# Tuning a minibinder against a YbaB/EbfC protein

The target is a YbaB/EbfC DNA-binding family protein from Streptosporangiaceae.

Target sequence: MTNFSPEHLRMESLEDLEEVVRQSEEALTLLGGVQSELAAVTGEGFGADGLARAVVDGVGRIQRITFEPRITRLDSHLIAEAATEAVRAAQEDAQRQNEELLRAATGGEPLTLDMDRARRQFEEIGEDLVRALRDLGDKA

Starting minibinder: SRREEFERMQRMHRRNRELLARVEELDEELDEDPDDEEILEEFIEKVATLPDGLYEEAAAIASYIS

Folding the sequences together gives this model.
């Protein structure tokens, strides 16, 4: 059986925080290895059988929408639908490329962050903080 | 941009790593001088800050890869 004391709980909380920092560092190192490729992603999509084309960046922001001249033969609501379809398709294309790059970088392994452990240690540290503030106030 | 978001995450991580290192240093100082009020006050301040910073970093990483 382990000895439970305030100093023991403080040490366990620091160890949990250390593990979260380590997990984050591992995740960022892996992302750093693929960051330039992710930054270069652009998605392309089409609407109205190719009359509308959209290009987006890797986070889905629109870079360009272009139309074939014949699109002006459509009613305005159909042109709007074509542009919307093109953008949505471009965003899906960018997301697919992002997912492939991340899968290739991880070898199929998911990135892991233990947020449940971090949340528990935040609650434990909060209890320690309340007690420490009481002790400090009693000395004043 | 994608690069700016990654650089921001790196800055958040660096700040959190530095906070952890400071907390560990203060923890050792408290073992040597448990009644030092200045060390205790800084320890409480840094310990209260670090979990929020880590949560923010984790959320940024999750957003970046989603």
């Amino acid at each position: 059986m382990t000895n439970f004391s305030p100093e023991h709980l403080r040490m366990e909380s620091l160890e949990d925080l250390e593990e979260v920092v380590r997990q984050s560092e591992e995740a960022l190192t892996l992302l750093g290895g693929v960051q330039s490729e992710l930054a270069a992603v652009t998605g392309e999509g089409f609407g109205a059988d190719g009359l509308a084309r959209a290009v987006v960046d890797g986070v889905g922001r629109i870079q360009r929408i272009t139309f074939e001249p014949r699109i002006t033969r459509l009613d305005s609501h159909l042109i709007a639908e074509a542009a919307t379809e093109a953008v949505r398709a471009a965003q899906e294309d960018a997301q697919r490329q992002n997912e492939e790059l991340l899968r290739a970088a991880t070898g199929g392994e998911p990135l892991t962050l233990d947020m449940d452990r971090a949340r528990r240690q935040f609650e434990e540290i909060g209890e320690d903080l309340v007690r420490a503030l009481r002790d400090l106030g009693d000395k004043a | 941009s994608r690069r700016e978001e990654f650089e921001r995450m790196q800055r958040m991580h660096r700040r959190n790593r530095e906070l952890l290192a400071r907390v560990e240093e203060l923890d050792e100082e408290l073992d040597e001088d448990p009644d030092d009020e200045e060390i205790l006050e800084e320890f409480i301040e840094k310990v209260a800050t670090l979990p929020d910073g880590l949560y923010e970093e984790a959320a940024a990483i999750a957003s970046y890869i989603s």

All structures and binding changes here come from computer prediction, not from lab measurement.

## Step 1: Positions 41 and 58

The binder's second helix takes leucine in place of Glu41, which has no consistent partner, and serine in place of Ala58, which rests against target Met115. Computed binding holds steady. Leu41 only grazes target Leu133 and Leu136, and Ser58 keeps the Met115 contact, so the interface changes little. The starting sequence remains the working design.

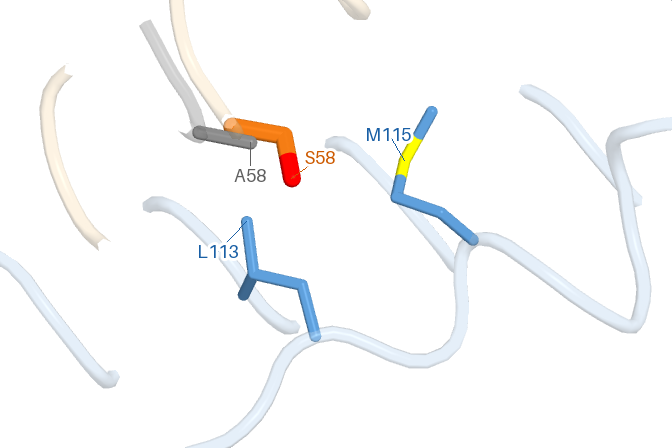
Serine in place of Ala58 near target Leu113 and Met115, with the old side chain gray, the new one orange and target residues blue. Each close-up shows one of several predicted models, with close polar atoms joined by dashes; the discussion ignores those that don't recur across predictions.

## Step 2: Position 55

Phenylalanine in place of binder Tyr55 removes the hydroxyl from a ring that meets target Met115. The variant scores level with the working design and is set aside. Phe55 touches target Met115, Arg119 and Phe122, and the hydroxyl appears dispensable.

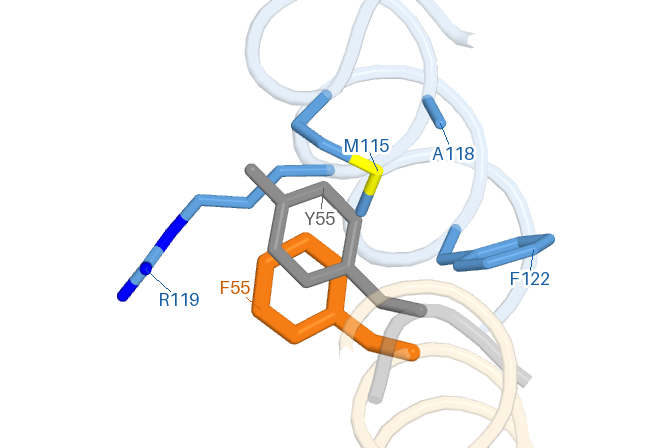
Phenylalanine in place of Tyr55, with target Met115, Arg119 and Phe122.

## Step 3: Position 44

Next comes proline in place of binder Ile44, a second-helix residue lying against target Leu133. This is predicted to destabilize the complex severely and is dropped. No reliable binding arrangement emerges. Proline lacks the backbone hydrogen a helix needs, so it probably distorts the helix while also giving up a hydrophobic contact.

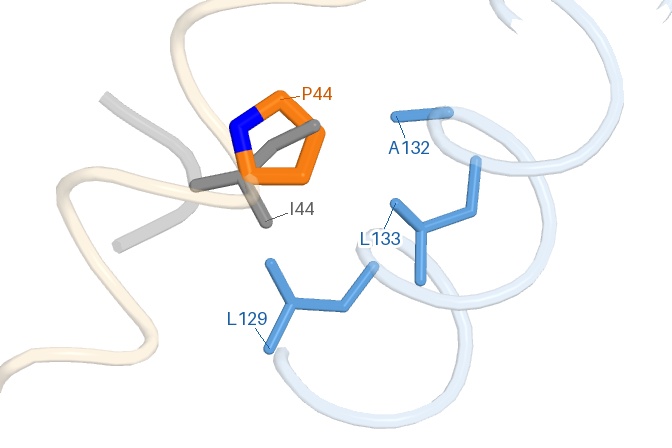
Proline in place of Ile44, overlaid on the working design's pose beside target Leu129 and Leu133.

## Step 4: Position 24

Binder Glu24, on the first helix, sits near the similarly charged target Glu18. With tryptophan in place of Glu24, computed binding barely moves, so the glutamate stays. The ring settles against target Leu14, and binder Val23 and Phe43 reach target Leu14 and Leu129, respectively. These extra contacts bring no evident benefit.

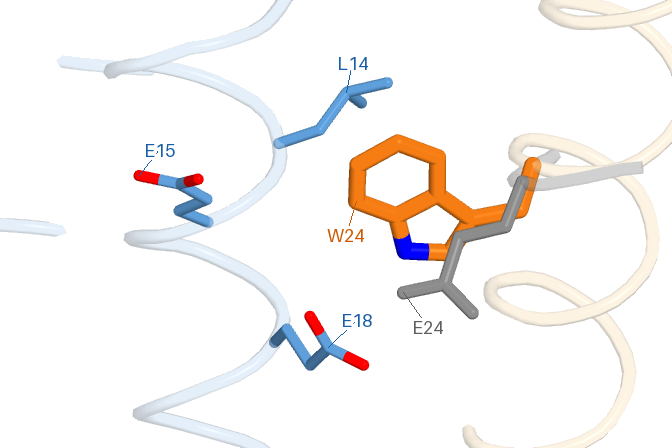
Tryptophan in place of Glu24, with target Leu14 and Glu18.

## Step 5: Position 58

Valine in place of binder Ala58 enlarges the side chain next to target Met115. It scores on a par with the working design and is not kept. Val58 leans toward target Leu113 instead, apparently trading one hydrophobic contact for another.

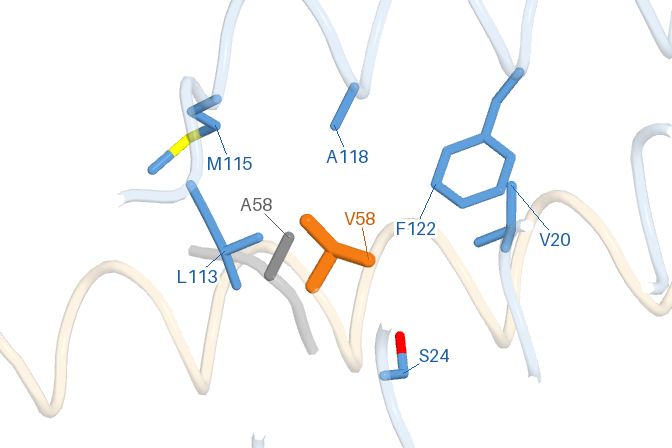
Valine in place of Ala58, among target residues including Leu113, Met115 and Phe122.

## Step 6: Positions 50 and 66

The binder gets alanine in place of Leu50, which contacts target Leu17, and threonine in place of terminal Ser66, which brushes target Gln95. Computed binding goes down sharply, and both are discarded. Neither new residue holds a partner, and the binder shifts, losing contacts with target Leu38, Phe122 and Leu133. Shortening the leucine is the likelier cause, though this pair cannot establish that.

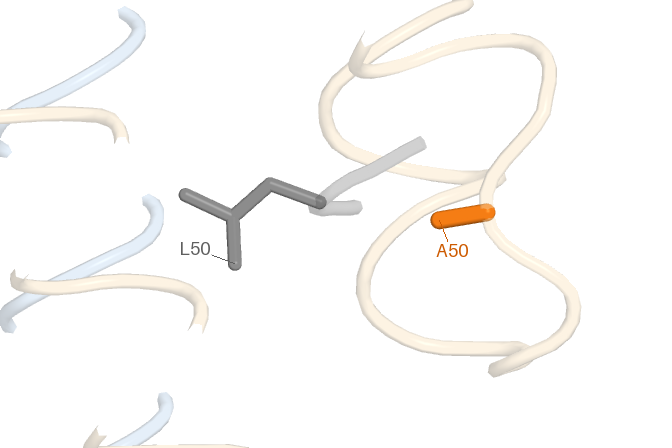
Alanine in place of Leu50, with the earlier binder overlaid on the new pose and no target residue close enough to draw.

## Step 7: Position 43

Binder Phe43 lies against target Arg10. Glutamate in place of Phe43 is predicted to diminish binding greatly, so the ring stays. The variant cannot be placed on the target with confidence. Although glutamate could in principle pair with arginine, the site seems to need a broad nonpolar surface more than an opposite charge.

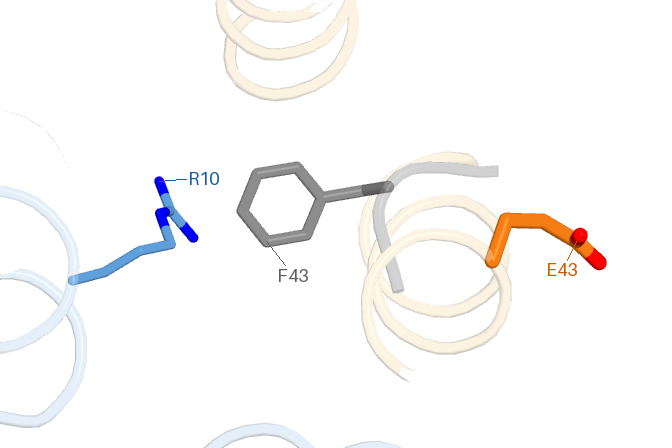
Glutamate in place of Phe43, overlaid on the working design's pose beside target Arg10.

## Step 8: Positions 5 and 35

This step puts arginine in place of binder Glu5, which has no regular target contact, and serine in place of Asp35, a loop residue salt-bridged to target Lys139. The pair scores far below the working design and is dropped. Its placement becomes uncertain. The lost bridge may matter, as may a positive charge near target Arg61, but the effects cannot be separated.

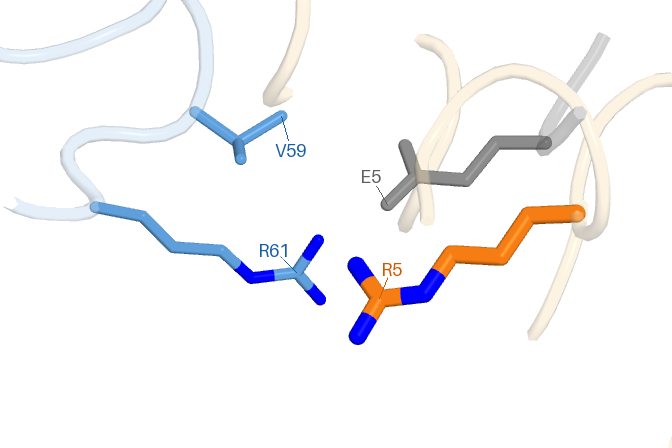
Arginine in place of Glu5, overlaid on the working design's pose near target Val59 and Arg61.

## Step 9: Positions 6 and 20

The first helix receives tyrosine in place of Phe6, which nestles against target Leu31, Gly32 and Gln35, and alanine in place of Leu20, which covers target Glu18 and Val21. Together they are predicted to destabilize the complex badly, and neither is kept. No dependable pose is found. The added hydroxyl could crowd a snug site, or the alanine could leave a gap.

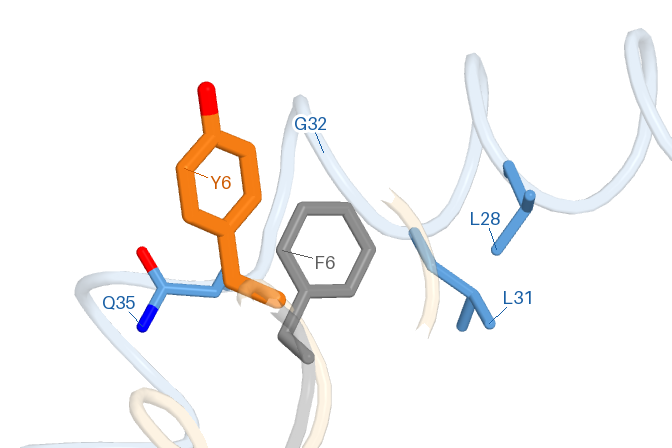
Tyrosine in place of Phe6, overlaid on the working design's pose with target Leu31, Gly32 and Gln35.

## Step 10: Positions 31 and 55

Glutamine in place of binder Asp31 alters a salt-bridge partner of target Arg10, while glutamate in place of Tyr55 changes the residue against target Met115. Computed binding goes down steeply, and the working design stands. Gln31 only skims Arg10, Glu55 finds no lasting partner, and the binder slips, losing target Ala39 and Leu102. Since phenylalanine is tolerated at 55, swapping the ring for a charge is a plausible cause, though Gln31 may contribute.

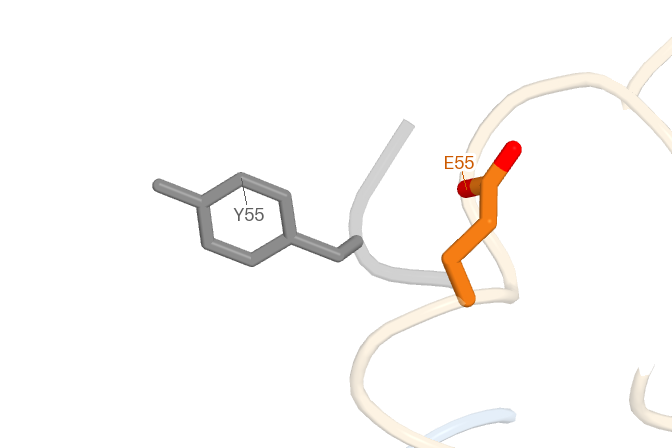
Glutamate in place of Tyr55, with the earlier binder overlaid on the new pose and no target residue within drawing range.

## Step 11: Positions 24 and 31

Here the binder has lysine in place of Glu24, the neighbor of target Glu18, and tryptophan in place of Asp31, the partner of target Arg10. Computed binding is essentially unchanged, and the pair is left behind. Lys24 forms a salt bridge with Glu18, and Trp31 meets target Glu7. Elsewhere, binder Tyr64 hydrogen-bonds to target Gln35, while contacts with target Ala39 and Leu113 disappear. Gains and losses may cancel, but Asp31's bridge looks replaceable in this setting.

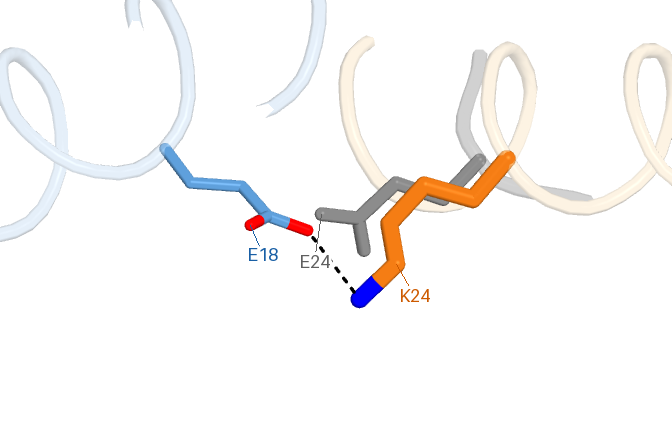
Lysine in place of Glu24, beside target Glu18.

## Step 12: Position 51

Binder Pro51, within the second helix, touches target Leu17 and Phe122. Methionine in place of Pro51 is predicted to boost binding, and this variant becomes the working design.

Met51 keeps those partners and extends to target Ala118 and Arg119. Binder His13 gains a hydrogen bond to target Ser24, and binder Asp35 and Leu40 reach target Leu136 and Ala132, although Ile61 loses target Leu28. The long, flexible side chain probably fills this largely hydrophobic site better, and removing proline may also ease the helix.

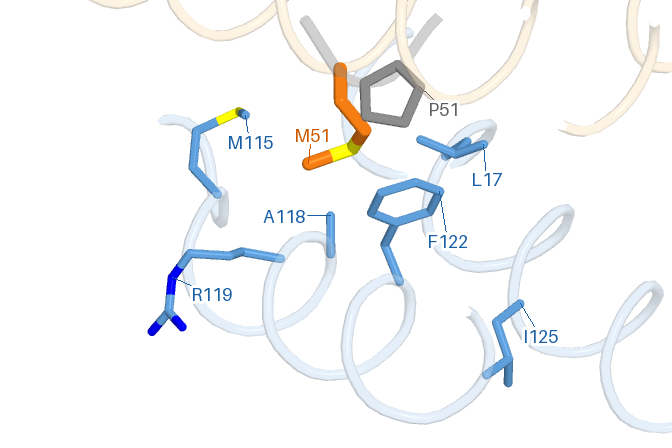
Methionine in place of Pro51, among target Leu17, Ala118, Arg119, Phe122 and Ile125.

## Step 13: Positions 37 and 64

The binder takes valine in place of Glu37, now touching target Leu133, and serine in place of Tyr64, which spans target Leu31 and Leu38. The variant scores below the working design and is dropped. Val37 adds target Leu136, but Ser64 hardly reaches Leu31, and binder Asp27 loses a backbone hydrogen bond with target Arg10. Uncovering the leucines beneath Tyr64 may outweigh the gains, though neither mutation is tested alone.

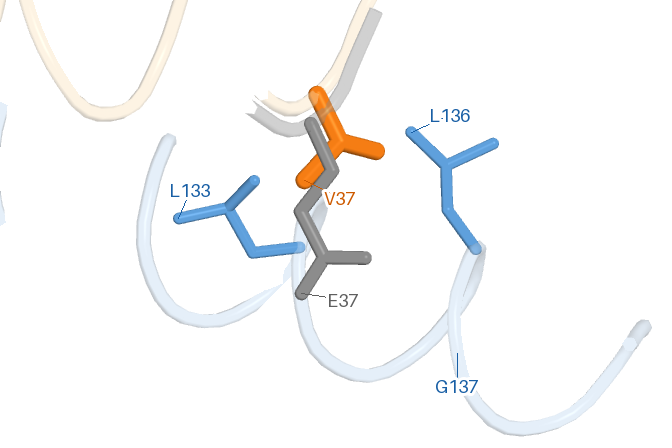
Valine in place of Glu37, with target Leu133, Leu136 and Gly137.

## Step 14: Position 24

Arginine in place of binder Glu24 reverses a charge that lies against target Leu14 and near target Glu18. It is predicted to leave binding about the same and is not adopted. Arg24 keeps Leu14 and forms a salt bridge with Glu18. Given the similar results with tryptophan and lysine, this charge pairing seems to count for little.

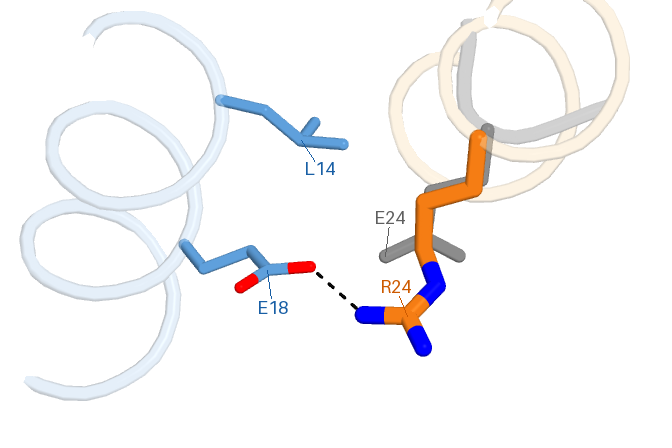
Arginine in place of Glu24, with target Leu14 and Glu18.

## Step 15: Position 66

Threonine in place of binder Ser66, which lightly touches target Gln95, now comes alone. Computed binding stays flat, and serine is retained. Thr66 makes the same marginal contact. Although the working design has since changed, this points toward Ala50 as the problem in step 6.

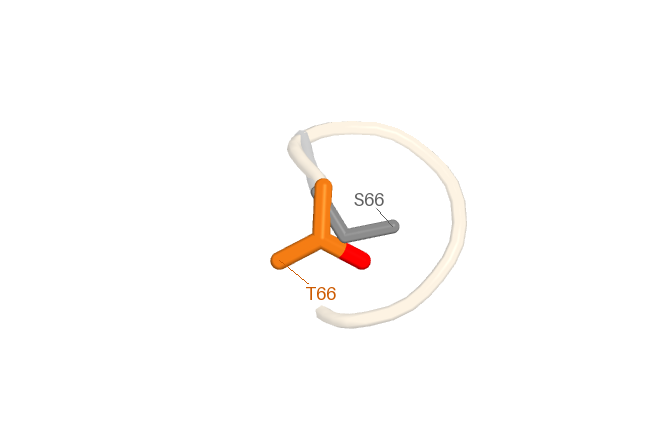
Threonine in place of Ser66, with no target residue near enough to show.

## Step 16: Positions 43 and 44

The binder gets glutamine in place of both Phe43, which meets target Arg10, and Ile44, which now contacts target Leu129 and Leu133. This is predicted to diminish binding drastically and is discarded. No convincing pose remains. Glutamine suits helices, so lost hydrophobic surface is the likely explanation, consistent with step 7.

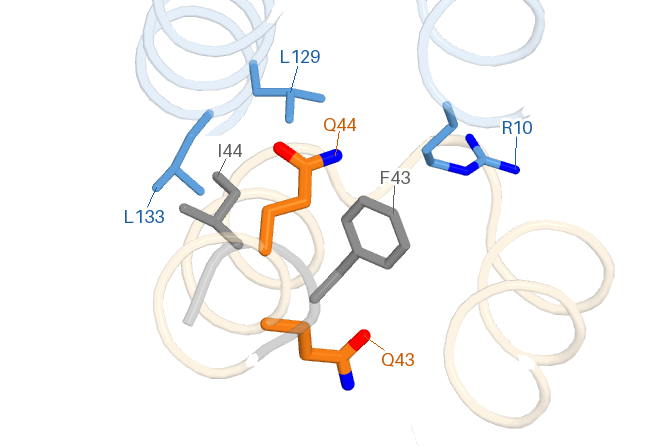
Glutamine in place of Phe43 and Ile44, overlaid on the working design's pose with target Arg10, Leu129 and Leu133.

## Step 17: Positions 5 and 58

This step puts glutamine in place of binder Glu5, which now grazes target Val59, and leucine in place of Ala58, now against target Leu113. Computed binding goes up, and both enter the working design.

Gln5 still only brushes Val59, while Leu58 contacts target Met115. Farther away, binder Pro34 meets target Glu7 and binder Glu37 hydrogen-bonds to the backbone of target Gly137, though binder Asp35 nears Glu7's like charge and some other contacts loosen. Leucine may reach farther into the hydrophobic patch than serine or valine does, but a contribution from Gln5 cannot be excluded.

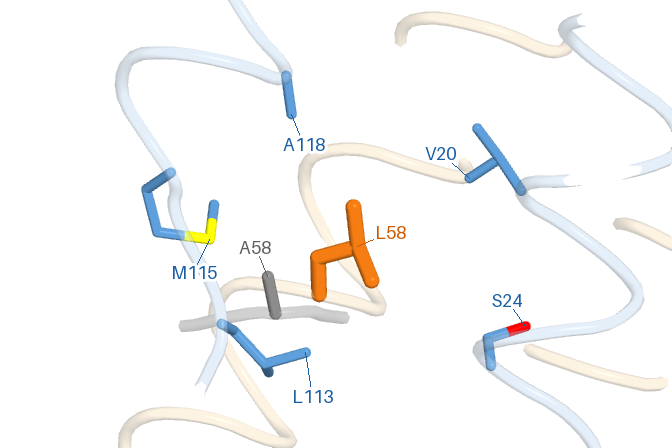
Leucine in place of Ala58, among target Val20, Ser24, Leu113, Met115 and Ala118.

## What this target wants from a binder

The best design carries Gln5, Met51 and Leu58, and its predicted binding is far better than that of the starting sequence.

Final sequence: SRREQFERMQRMHRRNRELLARVEELDEELDEDPDDEEILEEFIEKVATLMDGLYEELAAIASYIS

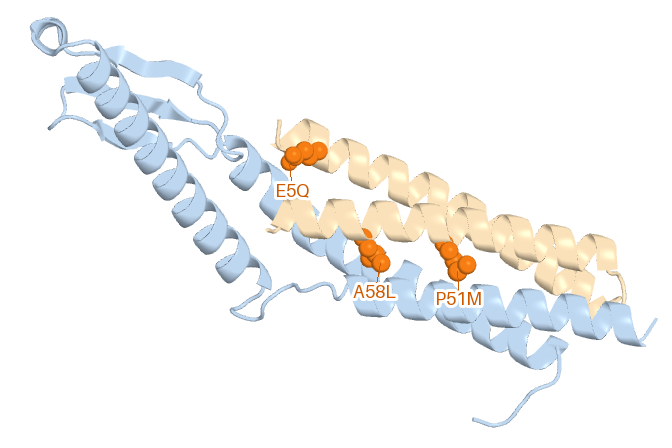
The final complex, with the target pale blue, the binder pale orange and the changed side chains as orange spheres.

The predictions favor a long hydrophobic face on the binder's second helix. That means bulky nonpolar residues at 43 and 44 against target Arg10, Leu129 and Leu133, with leucine at 50 and methionine at 51 around target Leu17 and Phe122. An aromatic ring at 55 and leucine at 58 cover target Met115. Tyr64, over target Leu31 and Leu38, looks worth keeping, as do first-helix Phe6 and Leu20, though these were changed only in pairs.

Positions 24 and 66 appear tolerant, and a new salt bridge to target Glu18 offers no clear predicted gain. The predictions argue against proline within the second helix, and against shrinking its hydrophobic contact residues or making them polar or charged, with serine at 58 a tolerated exception. Changing Glu5 to arginine while removing Asp35 is also best avoided.